# Designing a nanobody against archaeal ribonuclease P protein component 1

The target is protein component 1 of archaeal ribonuclease P, the enzyme that trims the 5′ ends of precursor tRNAs.

Target sequence, possibly one domain of the protein: MKINPQNILQHELIGLRTEVEDSTNKEVEGLFGTVVDETRNMLVIKNTSGKDKKIPKAGTTFVFELPEVKVRLRGDMLVSRPEDRIKK

Starting nanobody: QWQLVESGGGLVQAGGSLRLSCTASGFAVGDHNNGWYRQTAGNEREWVAFIDPGGNTNYADSVKGRFTISRDNAKNTVYLQMNSLKPEDTAVYYCAAFDLRNKVVTPYWGQGTPVTVSS

Structure prediction before any mutation:
Amino acid sequence: MKINPQNILQHELIGLRTEVEDSTNKEVEGLFGTVVDETRNMLVIKNTSGKDKKIPKAGTTFVFELPEVKVRLRGDMLVSRPEDRIKK
Amino acid sequence: QWQLVESGGGLVQAGGSLRLSCTASGFAVGDHNNGWYRQTAGNEREWVAFIDPGGNTNYADSVKGRFTISRDNAKNTVYLQMNSLKPEDTAVYYCAAFDLRNKVVTPYWGQGTPVTVSS
Repeated sequence: MKINPQNILQHELIGLRTEVEDSTNKEVEGLFGTVVDETRNMLVIKNTSGKDKKIPKAGTTFVFELPEVKVRLRGDMLVSRPEDRIKK
Repeated sequence: QWQLVESGGGLVQAGGSLRLSCTASGFAVGDHNNGWYRQTAGNEREWVAFIDPGGNTNYADSVKGRFTISRDNAKNTVYLQMNSLKPEDTAVYYCAAFDLRNKVVTPYWGQGTPVTVSS
């Protein structure tokens, strides 16, 4: 299923480019990279230097790059195990 | 500021019907993509139905043929007509709107309206 803003909550996030637009931890704002792993509470984002950064979903706003648009999501909406969130 | 308020949820027997309403303020529902989602305890919010500004609709396979999304632009309201309800339709139903005016699409959510379908 082609990812779009309506289905992203039930879609695999690994491989998407993303930016941390806002966070309760201000040190990670502006972090940009590719999602390489996901857990219930965290996204792992590989930055442009190749370093993996674990970013909490809660309290963080992400902007994901989709094929035709970008979508802004509050990470609180993504808090779940990936196997439970992703619809086949 | 954008607000969405759902109503119409309640308790209904299997095979019954309910109509959910989602009244918007701060924007015109006809200018944006709108959808209905549902969520059961301990599970993720699942997409149910979608309507775009042109009136094109789409549905999740689990509700196709039983649920109808519609909109009344004069009342600034989006509806979900739910027929032939099953116990597995029990969930909190959320209205969503997707701001199409921006290069970065942002979903906006209502507070949810609970629906219980008893056997």

Numbering runs sequentially along each chain, without an antibody scheme. The target's site comprises a strand from Lys70 to Leu73, loop residues including Pro5, Gln6, Leu9, Gln10 and Val69, and helical residues including Met77 and Arg85. The nanobody's CDR3 loop pairs with the strand, while its framework covers much of the rest.

All structures and binding effects here are computer predictions, not measurements. Each variant changes the template, meaning the best nanobody so far.

## 1. Val104Trp and Val105Glu

Basically, Val104Trp with Val105Glu pushes predicted binding sharply downward. In the template, Val104 rests against the target's Lys70 and Arg72. Val105 forms backbone hydrogen bonds with both and touches target Pro5 and Val69. The variant has no reliable modelled complex. A charge in that nonpolar spot may be costly, as may tryptophan's bulk.

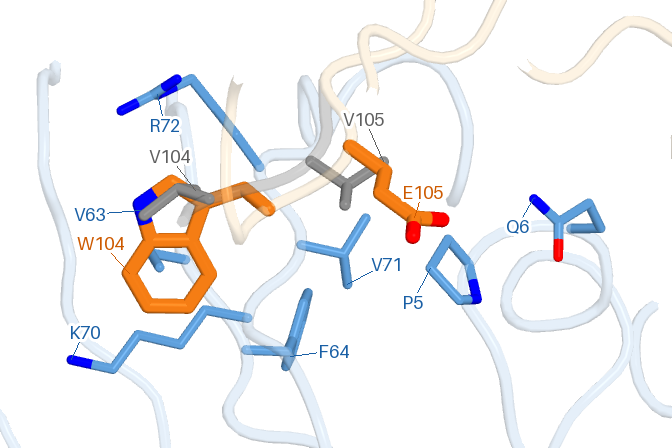
Val104Trp and Val105Glu are overlaid on the template complex near target Pro5, Lys70 and Arg72, with old side chains gray, new ones orange and target residues blue. In every panel, a dashed line is a polar contact in that particular model; the text follows the consensus of the predictions, so the two can differ.

## 2. Asn33Tyr and Thr106Tyr

The Asn33Tyr and Thr106Tyr mutations severely compromise predicted affinity. The template's Asn33, in CDR1, only grazes target Gln6, whereas its Thr106 lies against target Arg72 and hydrogen-bonds to it. The variant cannot be placed with confidence. Tyrosine keeps a hydroxyl but carries it much farther from the backbone, possibly too far for this bond.

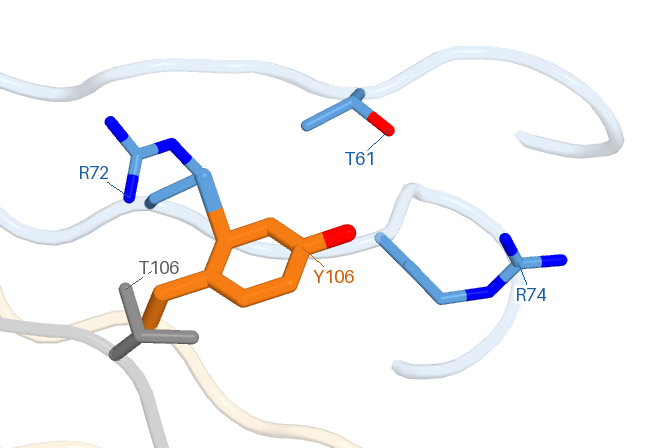
Thr106Tyr is shown with target Thr61, Arg72 and Arg74.

## 3. Ala28Thr and Pro107Leu

Ala28Thr with Pro107Leu appears highly detrimental to modelled binding. The template's Ala28, in CDR1, has no lasting contact with the target, while its Pro107 sits against target Leu73. Location makes the proline change the likelier cause, but no dependable complex emerges to confirm this.

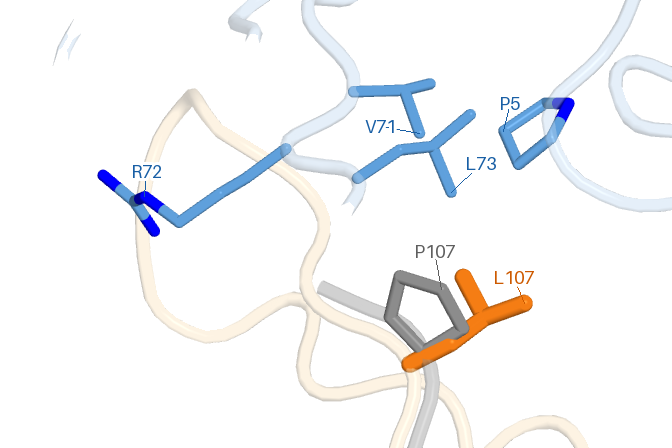
Pro107Leu is shown with target Pro5, Val71, Arg72 and Leu73.

## 4. Phe98Ile, Val104Phe and Val105Pro

Together, Phe98Ile, Val104Phe and Val105Pro push computed binding far downward. The variant's position on the target is uncertain. It lacks the Phe98 ring that covers target Pro5 and Gln6, and it brings extra bulk to position 104. Proline also has no backbone NH, so it probably disrupts the pairing of binder residue 105 with the target strand.

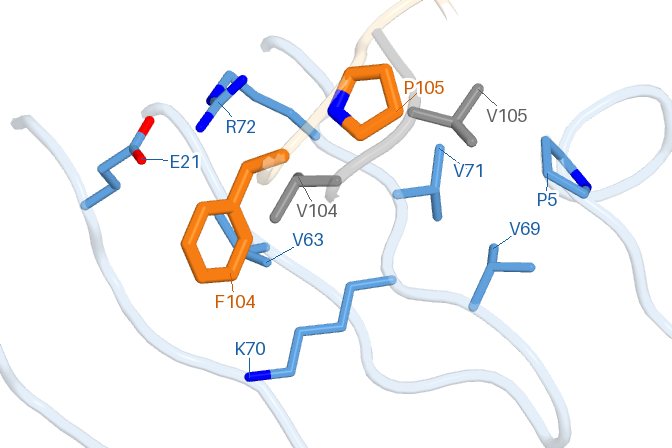
Val105Pro and Val104Phe are overlaid on the template complex near target Pro5, Val69, Lys70 and Arg72.

## 5. Thr106Asp and Pro107Ile

The Thr106Asp and Pro107Ile mutations boost predicted affinity for the target. The binder's Asp106 forms a salt bridge with target Arg72 in place of threonine's hydrogen bond. Its Ile107 leans on target Val71, where proline meets Leu73. Binder Val105 also gains contact with Val71, and framework Glu46 with target Gln10.

Charge pairing and a closer nonpolar fit may both help, though their contributions cannot be separated. This variant becomes the template.

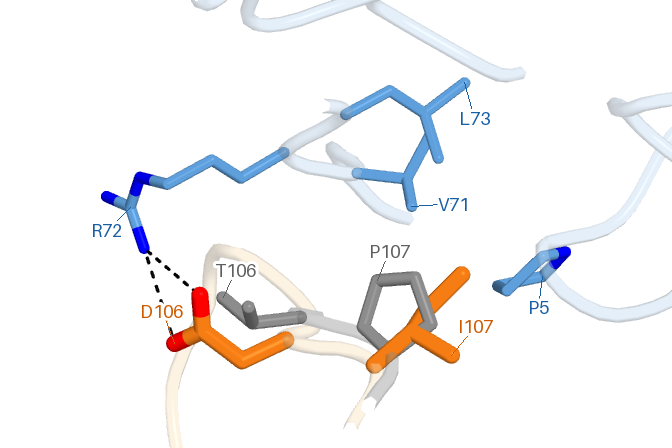
Pro107Ile and Thr106Asp are shown with target Pro5, Val71, Arg72 and Leu73.

## 6. Asn58Gly and Ile107Leu

Asn58Gly with Ile107Leu appears strongly detrimental to predicted binding. Position 58, in CDR2, has no steady target contact before or after. The binder's Leu107 only brushes target Pro5, Val71, Arg72 and Leu73, losing isoleucine's firmer hold on Val71, although its Asp106 gains packing against Arg72. Leucine branches one carbon farther out and may fit less well. Glycine could also loosen CDR2.

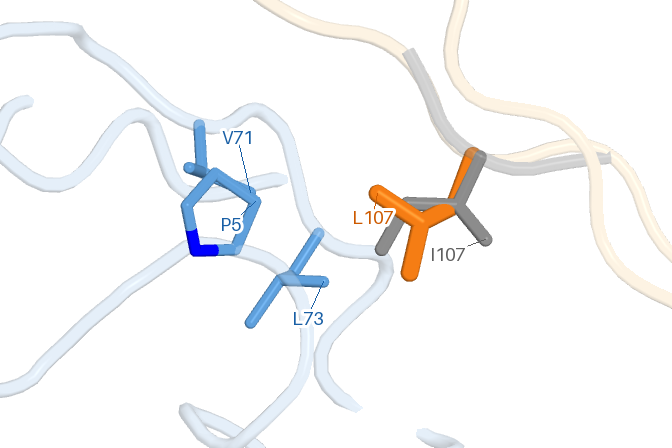
Ile107Leu is shown with target Pro5, Val71 and Leu73.

## 7. Asp52Tyr and Ile107Leu

Basically, Asp52Tyr with Ile107Leu sends expected binding steeply downward. The template's Asp52, in CDR2, makes no stable target contact, and the variant yields no trustworthy complex. Suspicion again falls on replacing the isoleucine that meets target Val71, though an indirect effect of tyrosine remains possible.

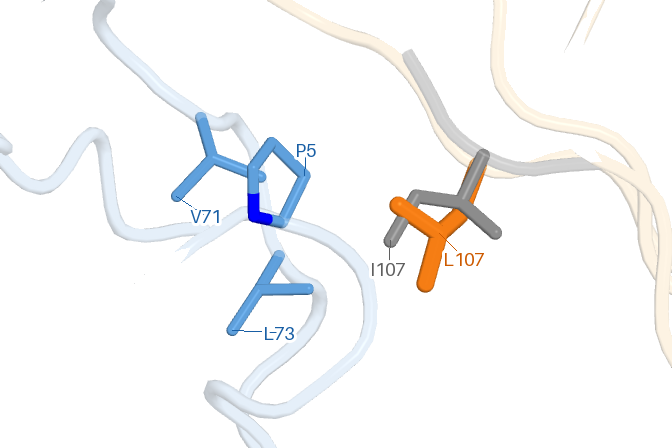
Ile107Leu is drawn beside target Pro5, Val71 and Leu73.

## 8. Asn33Tyr and Phe98Val

The Asn33Tyr and Phe98Val mutations greatly compromise computed affinity. Both binder positions face target Gln6 in the template, and Phe98 also covers target Pro5. The new contacts are uncertain. Aromatic rings often stack well against proline, and valine may be too small to substitute. Tyrosine could crowd the same area.

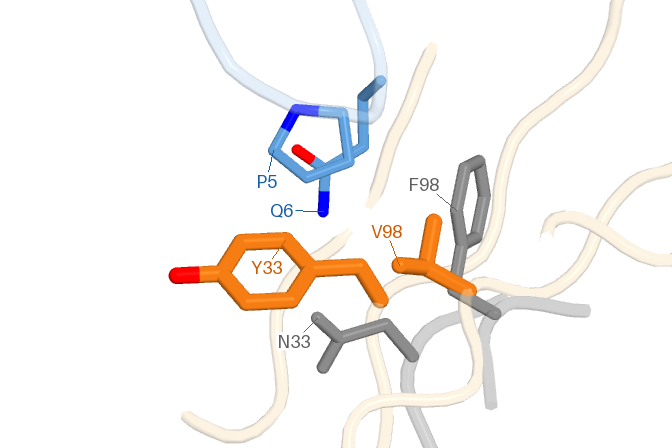
Phe98Val and Asn33Tyr are shown with target Pro5 and Gln6.

## 9. Asn58Met, Val104Asp and Asp106Gln

The combination of Asn58Met, Val104Asp and Asp106Gln appears very harmful to modelled binding. In this template, Val104 nestles among target Val63, Lys70, Val71 and Arg72, while binder Asn58 has no steady partner. No convincing complex results.

Aspartate might seem suited to lysine and arginine, but their long stems are hydrocarbon and may prefer a nonpolar neighbour. Neutral glutamine at binder position 106 also cannot keep the salt bridge to Arg72.

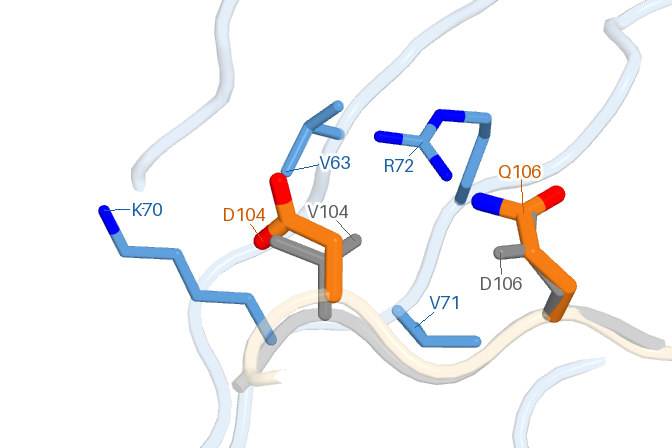
Val104Asp and Asp106Gln are overlaid on the template complex near target Val63, Lys70, Val71 and Arg72.

## 10. Asn33Tyr and Ile107Leu

Asn33Tyr with Ile107Leu pushes predicted binding far downward. The changes enlarge a residue near target Gln6 and reshape the one against target Val71, and the resulting arrangement is unresolved. Each has accompanied large losses with other partners, so either or both may be responsible.

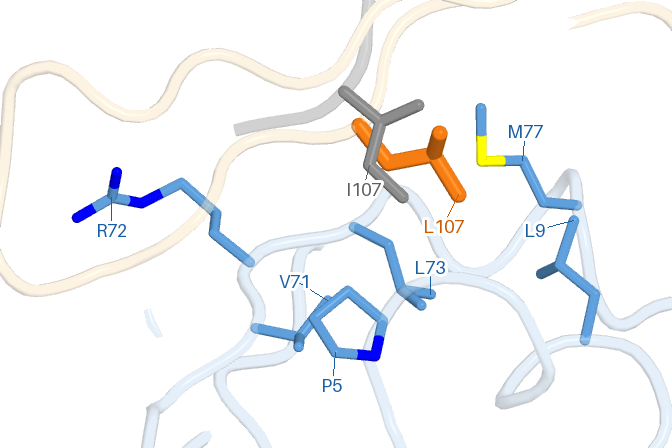
Ile107Leu is shown with target Pro5, Leu9, Val71, Leu73 and Met77.

## 11. Asn58Asp, Lys103Val and Val104Ala

The Asn58Asp, Lys103Val and Val104Ala mutations badly compromise expected affinity. Binder position 58 still has no lasting contact, and position 103 still skims target Lys70, though no longer Val69. The binder's Ala104 keeps contact with target Lys70 and Arg72 but loses Val63 and Val71. Alanine may bury too little surface, although the other changes also make the nanobody more negative.

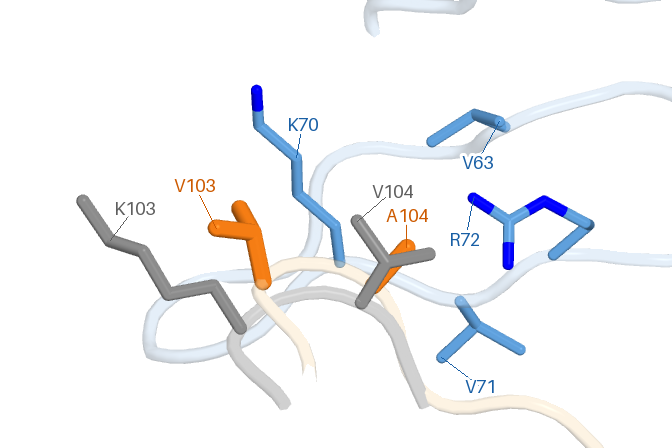
Val104Ala and Lys103Val are shown with target Val63, Lys70, Val71 and Arg72.

## 12. Pro53Asp, Val104Ile and Asp106Thr

The combination of Pro53Asp, Val104Ile and Asp106Thr appears beneficial to predicted binding. Position 53, in CDR2, has no steady contact in either form. The binder's Ile104 lies against target Lys70 and Arg72, without valine's contacts to Val63 and Val71. Its restored Thr106 trades the Arg72 salt bridge for a hydrogen bond, and its Val105 and Ile107 lose their packing against Val71.

These contacts do not explain the gain, though binder Lys103 now makes a backbone hydrogen bond with target Lys70, which may help. This variant becomes the template.

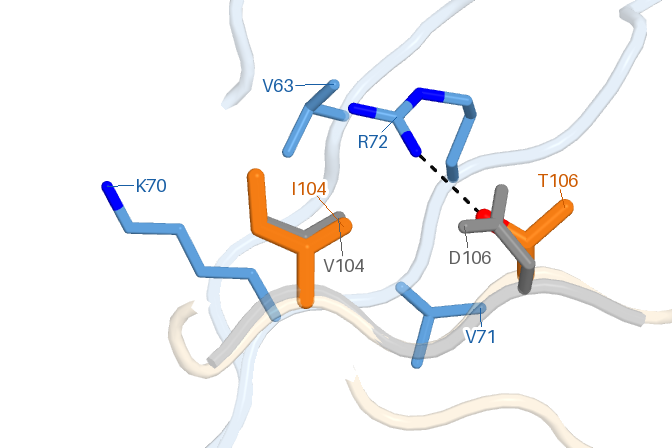
Val104Ile and Asp106Thr are shown with target Val63, Lys70, Val71 and Arg72.

## 13. Phe98Glu, Leu100Phe and Ile104Arg

Basically, Phe98Glu, Leu100Phe and Ile104Arg drive computed binding sharply downward. The variant has no credible placement. The template's Leu100 only grazes target Val69, so the new charges are likelier causes. Glutamate replaces the ring over target Pro5 and Gln6, and arginine would sit beside the target's positive Lys70 and Arg72.

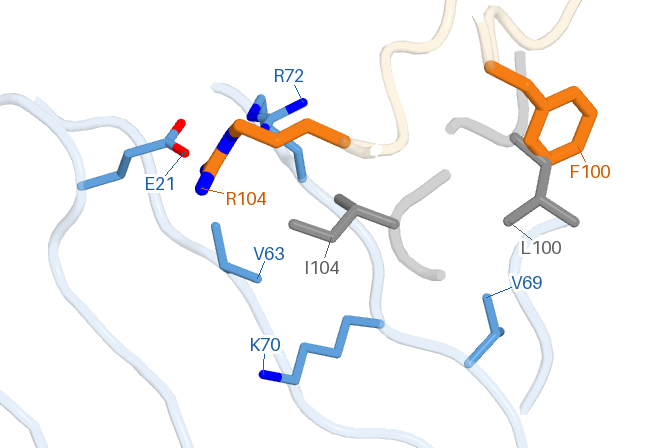
Ile104Arg and Leu100Phe are overlaid on the template complex near target Val69, Lys70 and Arg72.

## 14. Lys103Thr and Ile104Arg

The Lys103Thr and Ile104Arg mutations severely compromise modelled affinity. The template's Lys103 bonds to target Lys70 through its backbone, which threonine could in principle do too. That points toward the arginine, which may repel target Lys70 and Arg72, but there is no reliable complex to check.

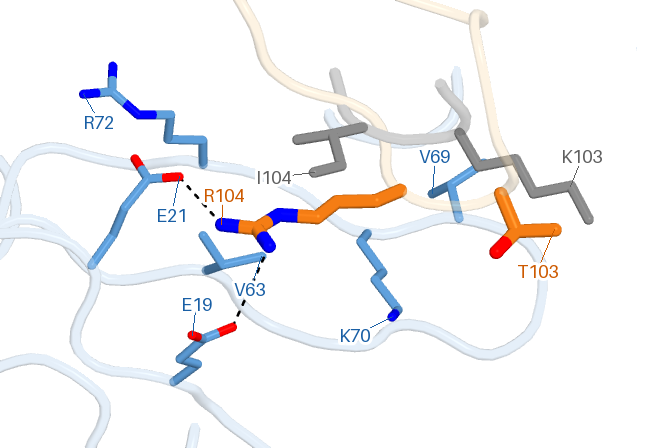
Ile104Arg and Lys103Thr are shown with target Glu19, Glu21, Lys70 and Arg72.

## 15. Asn34Leu, Asp53Pro and Ile104Val

Taken together, Asn34Leu, Asp53Pro and Ile104Val appear inconsequential for predicted binding. Binder positions 34 and 53 have no steady contacts before or after, and its Val104 meets target Lys70 and Arg72 as isoleucine does. Both of these beta-branched residues favor strand geometry, and either seems acceptable. The template stays unchanged.

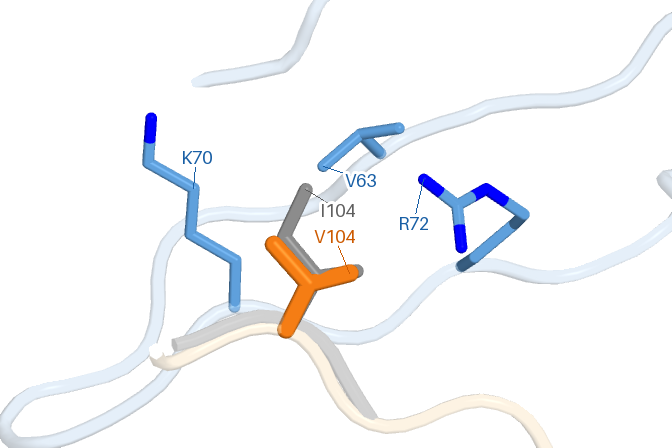
Ile104Val is shown with target Val63, Lys70 and Arg72.

## 16. Asn58Ser, Val105Ile and Ile107Phe

Asn58Ser, Val105Ile and Ile107Phe push predicted binding steeply downward. The binder's Ser58 brushes target Gln6, its Ile105 keeps valine's contacts and backbone bonds, and its Phe107 presses against target Val71 and Leu73. The contacts do not account for the loss. Larger side chains might strain the strand pairing, or the binder's Asn58 might matter indirectly.

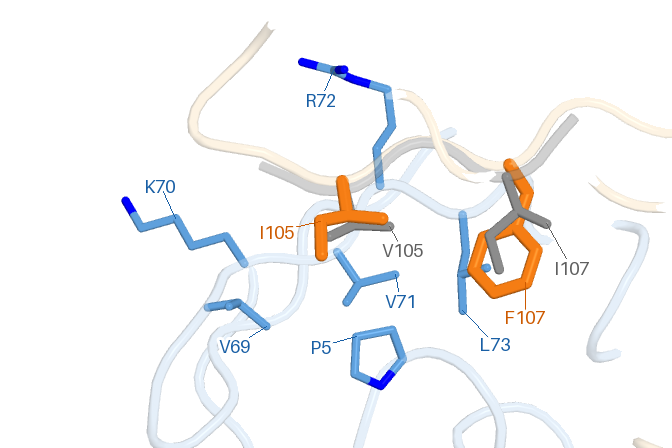
Val105Ile and Ile107Phe are shown with target Pro5, Val69, Val71 and Leu73.

## What the target wants from a binder

The best design is variant 12, whose predicted binding is far better than the starting nanobody's. It carries Pro53Asp, Val104Ile and Pro107Ile, with position 106 back at threonine.

Final nanobody: QWQLVESGGGLVQAGGSLRLSCTASGFAVGDHNNGWYRQTAGNEREWVAFIDDGGNTNYADSVKGRFTISRDNAKNTVYLQMNSLKPEDTAVYYCAAFDLRNKIVTIYWGQGTPVTVSS

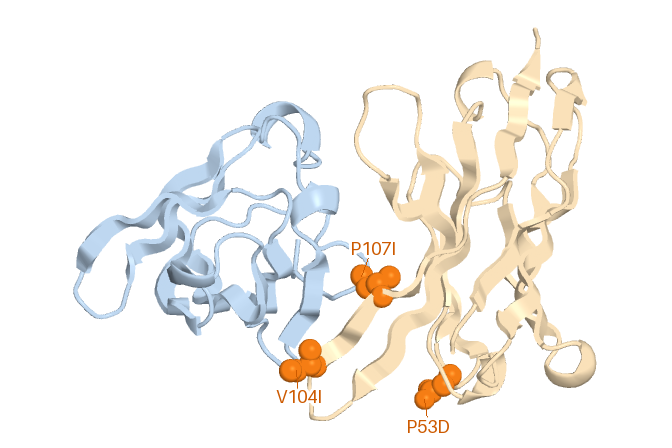
The final complex has the target in pale blue and the binder in pale orange, with side chains that differ from the start as orange spheres.

The predictions favor a CDR3 that pairs with target Lys70 and Arg72 through the backbone of binder residues 103 and 105. They favor isoleucine or valine at 104, valine at 105 against target Pro5 and Val69, and threonine or aspartate at 106 to engage Arg72. Isoleucine at 107 is in both improved designs, although its final contact is light.

Around this segment, binder Phe98 covers target Pro5 and, with binder Tyr37 and Phe50, surrounds target Gln6. Framework Glu46 and Trp47 meet target Gln10, framework Arg45 and Trp109 meet target Met77, and framework Glu44 meets target Arg85. Of these binder positions only 98 is varied, so preferences at the others are unknown.

The predictions disfavor charged, aromatic or very small residues at binder position 104; glutamate, proline or even isoleucine at 105; tyrosine or glutamine at 106; and leucine or phenylalanine at 107. Every variant that replaces Phe98 or Asn58, or introduces Tyr33, also fares poorly. Because no change is tested alone, each of these preferences remains an inference.